The target is a type II toxin-antitoxin system VapC family toxin from a Chloroflexota bacterium.

Target sequence: MPIYYLDTSALLKYYIQEPGTDFMVELLESNAARDQFLTSTFALLELSSAIFRRFHVQTARDIQLRFDEDTGVRFNFWPLDMVVLSYAVASVRDFRLRTGDMVHLSSALTIVAINNNIGDSFMVSSDKELLNAAASTDLIALDPQAPDSLDLINQLRSSGQ

Starting minibinder: MSVKEQIKEKRENPKPWRKRRKKALLAALEWLKDFLRKNFPDSKEGKEYLKKAEELEEKLEKQ

Computed backbone of the complex, before any changes:
Amino acid sequence: MPIYYLDTSALLKYYIQEPGTDFMVELLESNAARDQFLTSTFALLELSSAIFRRFHVQTARDIQLRFDEDTGVRFNFWPLDMVVLSYAVASVRDFRLRTGDMVHLSSALTIVAINNNIGDSFMVSSDKELLNAAASTDLIALDPQAPDSLDLINQLRSSGQ
Amino acid sequence: MSVKEQIKEKRENPKPWRKRRKKALLAALEWLKDFLRKNFPDSKEGKEYLKKAEELEEKLEKQ
């Protein structure tokens, strides 16, 4: 069963029309029944902060409502707890990521380690540094903005994953 | 590296990645236990996290 870990940049593309939105819509809405979509509880803060910084309050509230309705339905959360935090702290010298990116990488790796997942595990992000770090681990770096990204989703799902 | 190349590499040779990840997480859990003992020795929350860390270590060792 494939796991798609979504950082906040990926989540925002689903709720705000920008480059990569078509990828996120296809990923989350089309034939996703066998896939798991996860993010960190830290994304609750990051996404809300980004929305209210970029938009007038009424628009931000409308976007926030759509996100709130999807929680626990379209995607699920992994807690930012002391386990994830300690792993992030231990990993900073190996990956040299900004704090938020380090939280997301460590959350994704913790999920994979604990669930003993036998399927592909993806880091979905538009952040180049996070993608590069994820590619150096047992995660598969997947950029919603990459050329041919939509064709890739169809290929992954048609291969029986 | 392309997504297809990443998939191939990680499916064909998964053991080094699994071993590296397991070792790193076990080291982080050991650090967490020491941190909790030093900074939260008598708190209910500290004791609960110590137990969680020990349970996770046991689960990881069984893998």

All structures and outcomes here are computed predictions, not measurements.

## Variant 1

With Val3Ile, Lys10Glu, Arg21Met and Phe35Leu, the binder is expected to bind far less tightly, and it cannot be placed reliably. In the starting design, Lys10 on the first helix hydrogen bonds to the backbone of target Ala135, Thr137 and Leu139, while Arg21 forms a salt bridge with target Asp138. Losing both positive charges and bringing glutamate near Asp138 is a plausible cause.

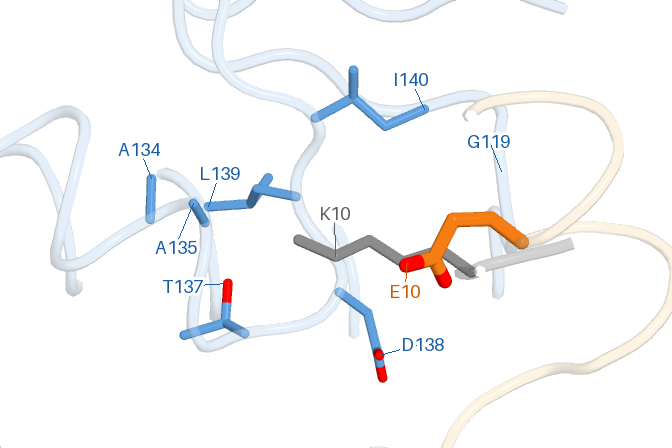
Lys10Glu near target Ala135, Thr137, Asp138 and Leu139, with the old side chain gray, the new one orange and target residues blue. Dashes in these pictures mark polar contacts in a single prediction; the description keeps to bonds found in a majority of the models.

## Variant 2

Ile7Arg with Tyr49Phe appears to compromise predicted binding severely. Arg7 keeps the contact with target Ile140 and gains a salt bridge to Asp120. On the second helix, Phe49 still lies against target Asp81 and Met82 but lacks the hydroxyl that bonded to the Met82 backbone. Binder Lys4 also loses its hydrogen bond to target Gln155. The new salt bridge seemingly cannot offset these losses.

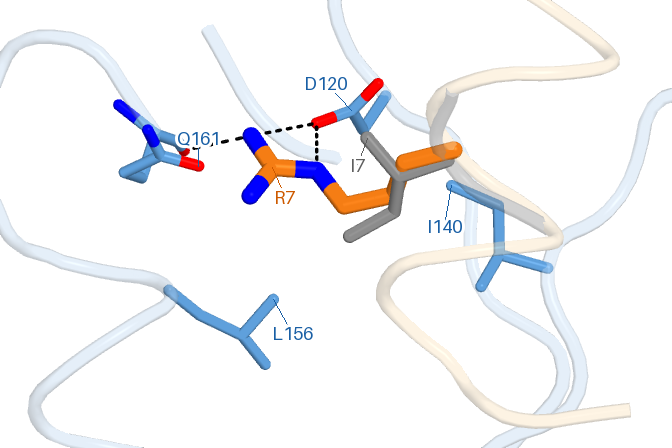
Ile7Arg with target Asp120, Ile140 and Leu156.

## Variant 3

For Ile7Val, Arg21His and Gln63Gly, predicted affinity falls sharply. Val7 still meets target Ile140, and His21 hydrogen bonds to target Tyr87 and the Leu109 backbone in place of the Asp138 salt bridge. Gly63 gives up the binder's C-terminal bond to the target Ala113 backbone, and Tyr49 loses its bond to target Met82. Weaker anchoring of the second helix may contribute.

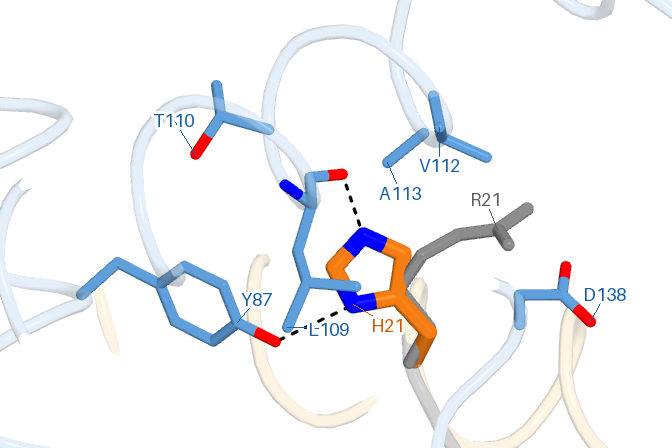
Arg21His with target Tyr87, Leu109, Ala113 and Asp138.

## Variant 4

Modelled binding under Val3Ala, Lys4Tyr and Lys10Gly is badly impaired, with no dependable placement. The original residues touch target Leu152, bond to Gln155 and grip the backbone around Thr137, respectively. Glycine cannot replace that grip and may also loosen the helix.

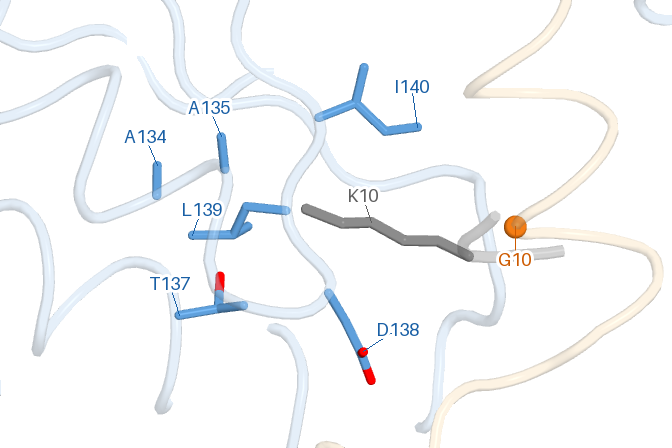
Lys10Gly beside target Ala135, Thr137 and Leu139.

## Variant 5

The combination of Lys4Tyr, Arg20Trp, Arg21Tyr and Leu29Phe greatly hurts predicted binding and leaves the pose uncertain. Arg20 only grazed target Ser136, whereas Lys4 bonded to Gln155, Arg21 paired with Asp138 and Leu29 rested against Val83. Four new aromatic side chains may crowd the interface, but none can be singled out.

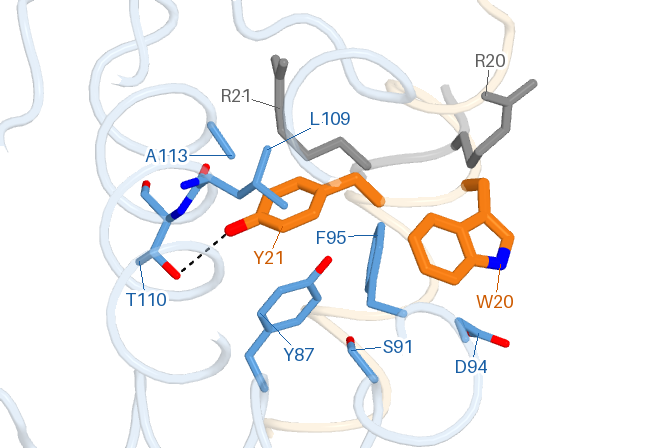
Arg21Tyr and Arg20Trp with target Tyr87, Phe95, Leu109 and Ala113.

## Variant 6

With Lys10Asp, Arg11Glu and Ala28Trp, the binder is expected to bind much more weakly, and no trustworthy complex emerges. Arg11 paired with target Asp120 and Lys10 lay against Asp138, so both charge reversals invite repulsion. Tryptophan also adds bulk where Ala28 sat against target Tyr87.

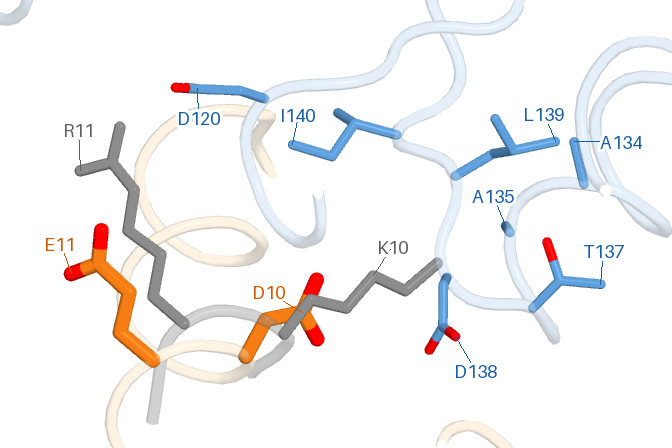
Lys10Asp and Arg11Glu near target Asp120 and Asp138.

## Variant 7

Lys15Glu with Lys59Met appears to boost predicted binding, and this becomes the working design. Position 15 has no persistent target contact before or after. Met59, late in the second helix, loses lysine's hydrogen bond to the target Ile114 backbone but stays against that residue. An uncharged side chain may suit isoleucine better, though the contacts alone do not explain the gain.

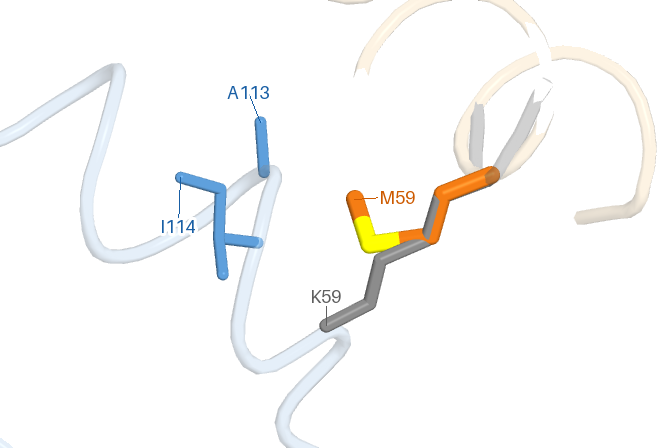
Lys59Met beside target Ala113 and Ile114.

## Variant 8

For Pro14Arg, Arg21Leu and Gln63Arg, predicted affinity rises, and all three are carried forward. Arg14 reaches target Gly119 and forms a salt bridge with Asp120, where proline made no lasting contact. Leu21 gives up the Asp138 salt bridge and settles among target Tyr87, Leu109, Val112 and Ala113, a patch suited to a hydrophobic side chain. Binder Arg18 pairs with Asp138 in this design, which may cover that loss. Arg63 adds hydrogen bonds to target Asn116 and the Ile114 backbone.

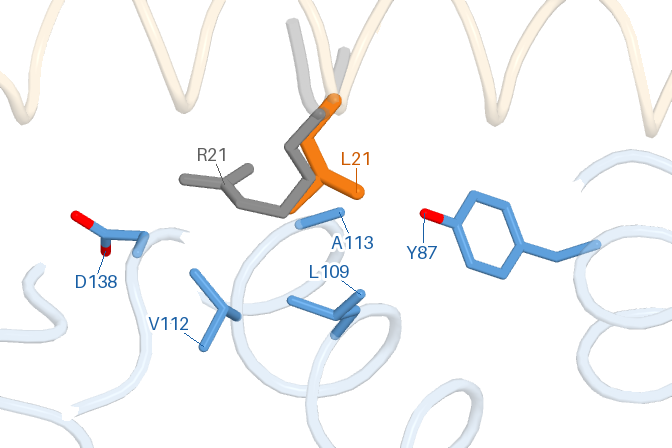
Arg21Leu among target Tyr87, Leu109, Val112, Ala113 and Asp138.

## Variant 9

Modelled binding under Val3Ala, Lys10Gln, Arg18Val and Leu25Ile is strongly impaired. Gln10 bonds to the backbone of target Ser121 and Asp138 instead of lysine's partners, and Val18 loses the Asp138 salt bridge. Ala3 only brushes target Leu152, while Ile25 keeps Tyr87 but loses Ile114. Removing two positive charges near Asp138 probably matters.

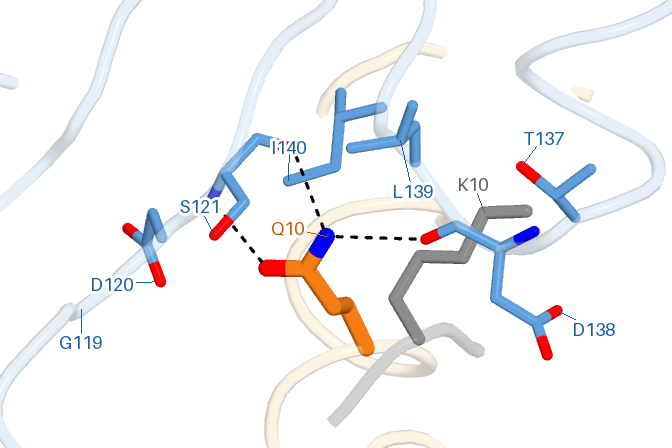
Lys10Gln with target Ser121, Thr137, Asp138 and Ile140.

## Variant 10

The pairing of Arg18Tyr and Ala28Tyr hurts predicted binding heavily, leaving no credible pose. Tyrosine cannot reproduce Arg18's salt bridge to target Asp138, and it may not fit where Ala28 meets target Ser86 and Tyr87.

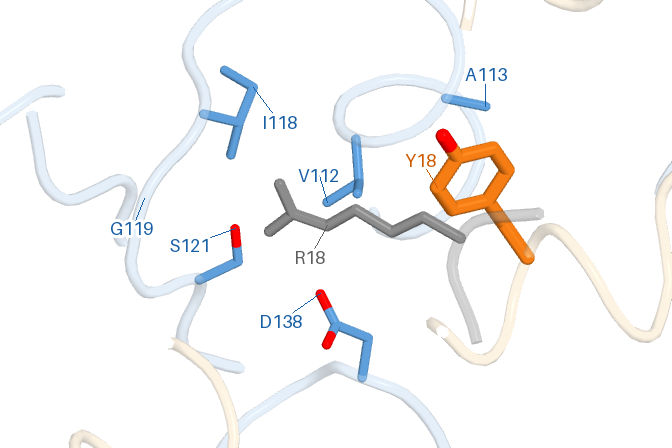
Arg18Tyr, laid onto the working design's pose, near target Val112, Ile118 and Asp138.

## Variant 11

With Arg14Lys, Arg18Lys and Leu21Gln, the binder is expected to bind far less tightly. The lysines keep the charge but lose the salt bridges to target Asp120 and Asp138, bonding instead to the Ile118 backbone and Asn116. Polar Gln21 bonds to the target Leu109 backbone and loses Tyr87. Positive charge alone seems insufficient, although the glutamine could share responsibility.

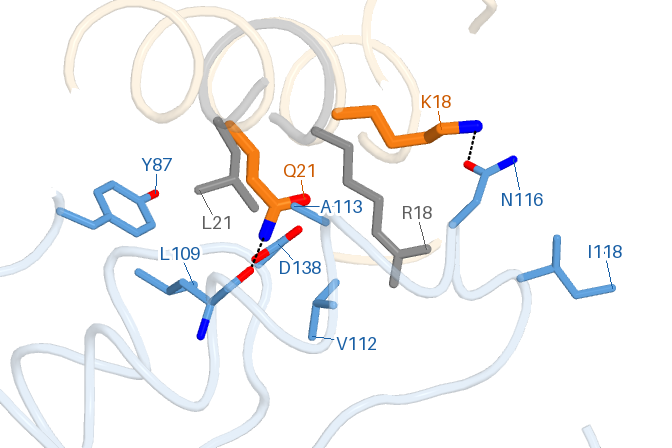
Leu21Gln and Arg18Lys with target Tyr87, Leu109, Asn116 and Asp138.

## Variant 12

The set Arg11Gln, Arg18Ile, Leu21Tyr and Tyr49Gly appears to compromise predicted binding severely. Gln11 loses the salt bridge to target Asp120, and Ile18 and Gly49 make no lasting contact. Tyr21 leaves target Tyr87 and Ala113 to hydrogen bond with Thr137 and the Asp138 backbone, perhaps drawn into space vacated by Arg18.

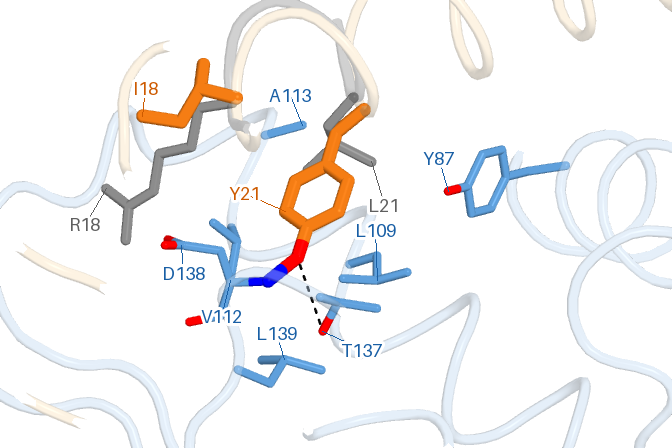
Leu21Tyr and Arg18Ile with target Leu109, Thr137 and Asp138.

## Variant 13

For Gln6Met, Ile7Arg, Leu21Ala and Tyr49Asn, predicted affinity falls steeply. Met6 and Asn49 lose the hydrogen bonds to the backbone of target Ala141 and Met82, respectively. Ala21 merely skims target Tyr87, leaving the hydrophobic patch largely uncovered. Arg7 again pairs with target Asp120, apparently without compensating.

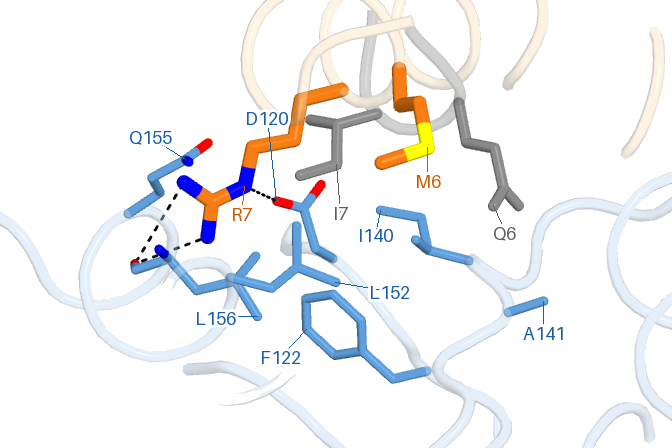
Ile7Arg and Gln6Met with target Asp120, Ile140, Ala141 and Leu156.

## Variant 14

Modelled binding under Arg14Glu, Leu32Ile and Leu56Met is greatly impaired, and the binder's position becomes uncertain. Glu14 puts a negative charge where arginine paired with target Asp120, so repulsion is plausible. The other mutations reshape hydrophobic contacts, since Leu32 met target Met82 and Val83, and Leu56 met Val83 and Ile114.

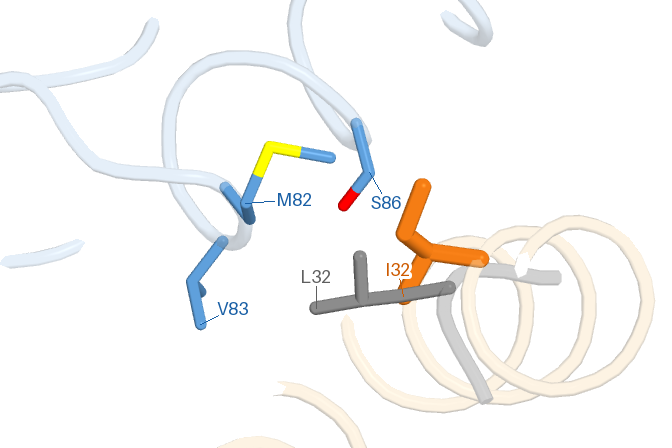
Leu32Ile beside target Met82, Val83 and Ser86.

## Variant 15

The combination of Pro16Tyr, Leu21Tyr, Leu25Met and Tyr49Glu helps predicted binding and becomes the working design. Tyr21 covers target Tyr87, Leu109 and Ala113 and hydrogen bonds to Thr110, suiting a hydrophobic patch with a polar edge. Its different placement in variant 12 suggests that it depends on neighbours such as Arg18.

Met25 keeps target Tyr87 and exchanges Ile114 for Val83. Glu49 retains a hydrogen bond to the target Met82 backbone, despite sitting near the like-charged Asp81. Tyr16 makes no persistent contact, though replacing proline may steady the helix. The gain cannot be assigned to any one mutation.

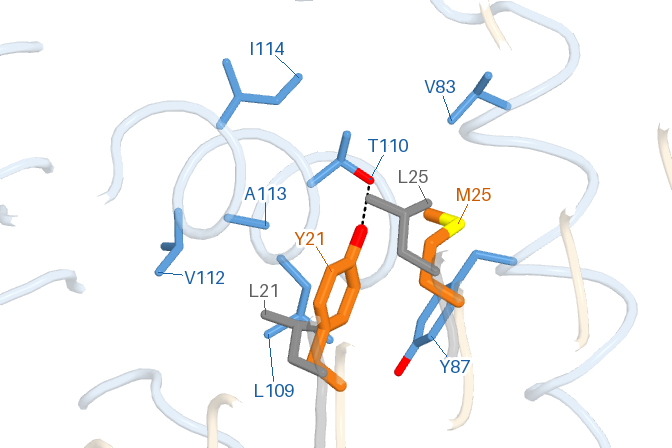
Leu21Tyr and Leu25Met with target Val83, Tyr87, Leu109, Thr110 and Ala113.

## Variant 16

With Arg18Tyr, Ala28Val and Glu49Gly, the binder is expected to bind less tightly. Tyr18 loses the links to target Asn116 and Asp138, and Gly49 loses Met82. Val28 adds target Tyr87 to its Ser86 contact, but binder Ala24 loses Tyr87. The missing polar links probably outweigh any relief of repulsion from target Asp81.

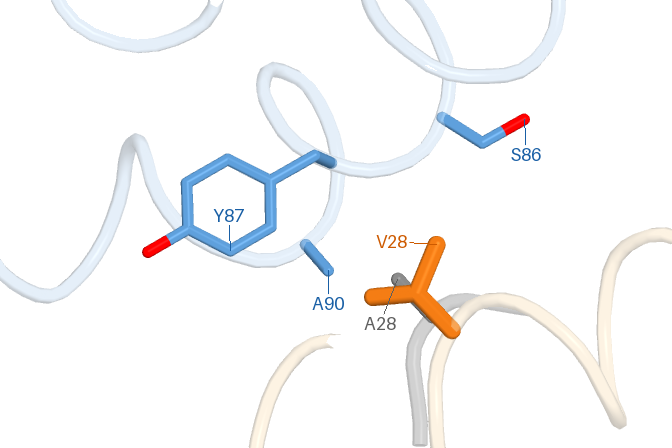
Ala28Val with target Ser86, Tyr87 and Ala90.

## Variant 17

The set Trp17Tyr, Phe40Tyr and Arg63Gln appears neutral for predicted binding and is not carried forward. Tyr17 covers target Ser136, Thr137 and Asp138 as tryptophan did, and loop position 40 still makes no steady contact. Gln63 keeps the bond to the target Ala113 backbone but loses Asn116. Preserving most contacts likely explains the tolerance.

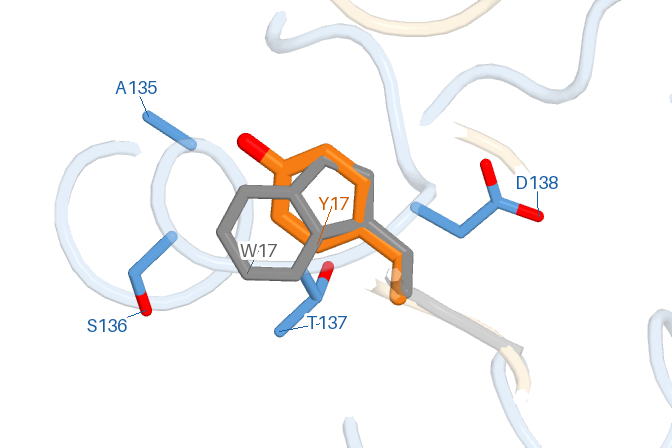
Trp17Tyr against target Ser136, Thr137 and Asp138.

## What the predictions favor

Variant 15 is the best design overall, with a confidently modelled interface and far better predicted binding than the start. It carries Pro14Arg, Lys15Glu, Pro16Tyr, Arg21Tyr, Leu25Met, Tyr49Glu, Lys59Met and Gln63Arg.

Final sequence: MSVKEQIKEKRENREYWRKRYKKAMLAALEWLKDFLRKNFPDSKEGKEELKKAEELEEMLEKR

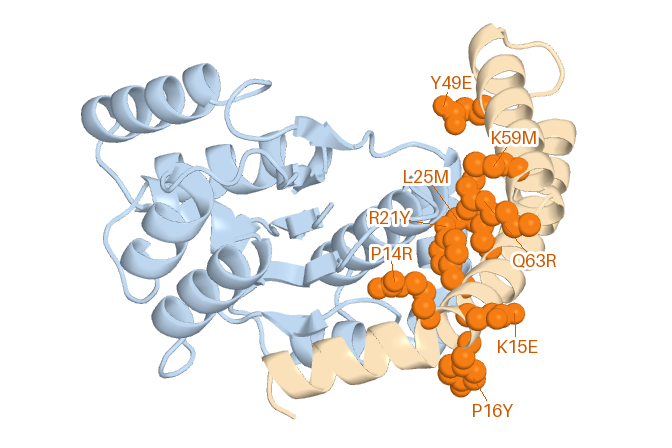
The final complex, with the target pale blue, the binder pale orange and side chains that differ from the start as orange spheres.

Because mutations always came in groups, preferences at single positions are inferences. The predictions favor positive side chains facing the target's acidic loops: binder Lys10 on the backbone at Ala135 and Thr137, Arg11 at Asp120 and Arg18 at Asp138. Every variant replacing one of these fares worse.

On the target's hydrophobic surface, they favor leucine or a suitably placed tyrosine at binder position 21, against Tyr87, Leu109 and Ala113. Binder Met25, Leu29, Leu32 and Phe35 cover the stretch from Met82 to Tyr87, and Leu56 and Met59 cover Ile114. Position 17 accepts either aromatic tested. Hydrogen bonds from binder positions 6, 49 and 63 to the backbone of target Ala141, Met82 and Ala113 look worth keeping.

The predictions argue against acidic residues at binder positions 10, 11 and 14, arginine at 7, alanine or glutamine at 21, large rings at 28, and glycine in place of a side chain that bonds to the target's backbone.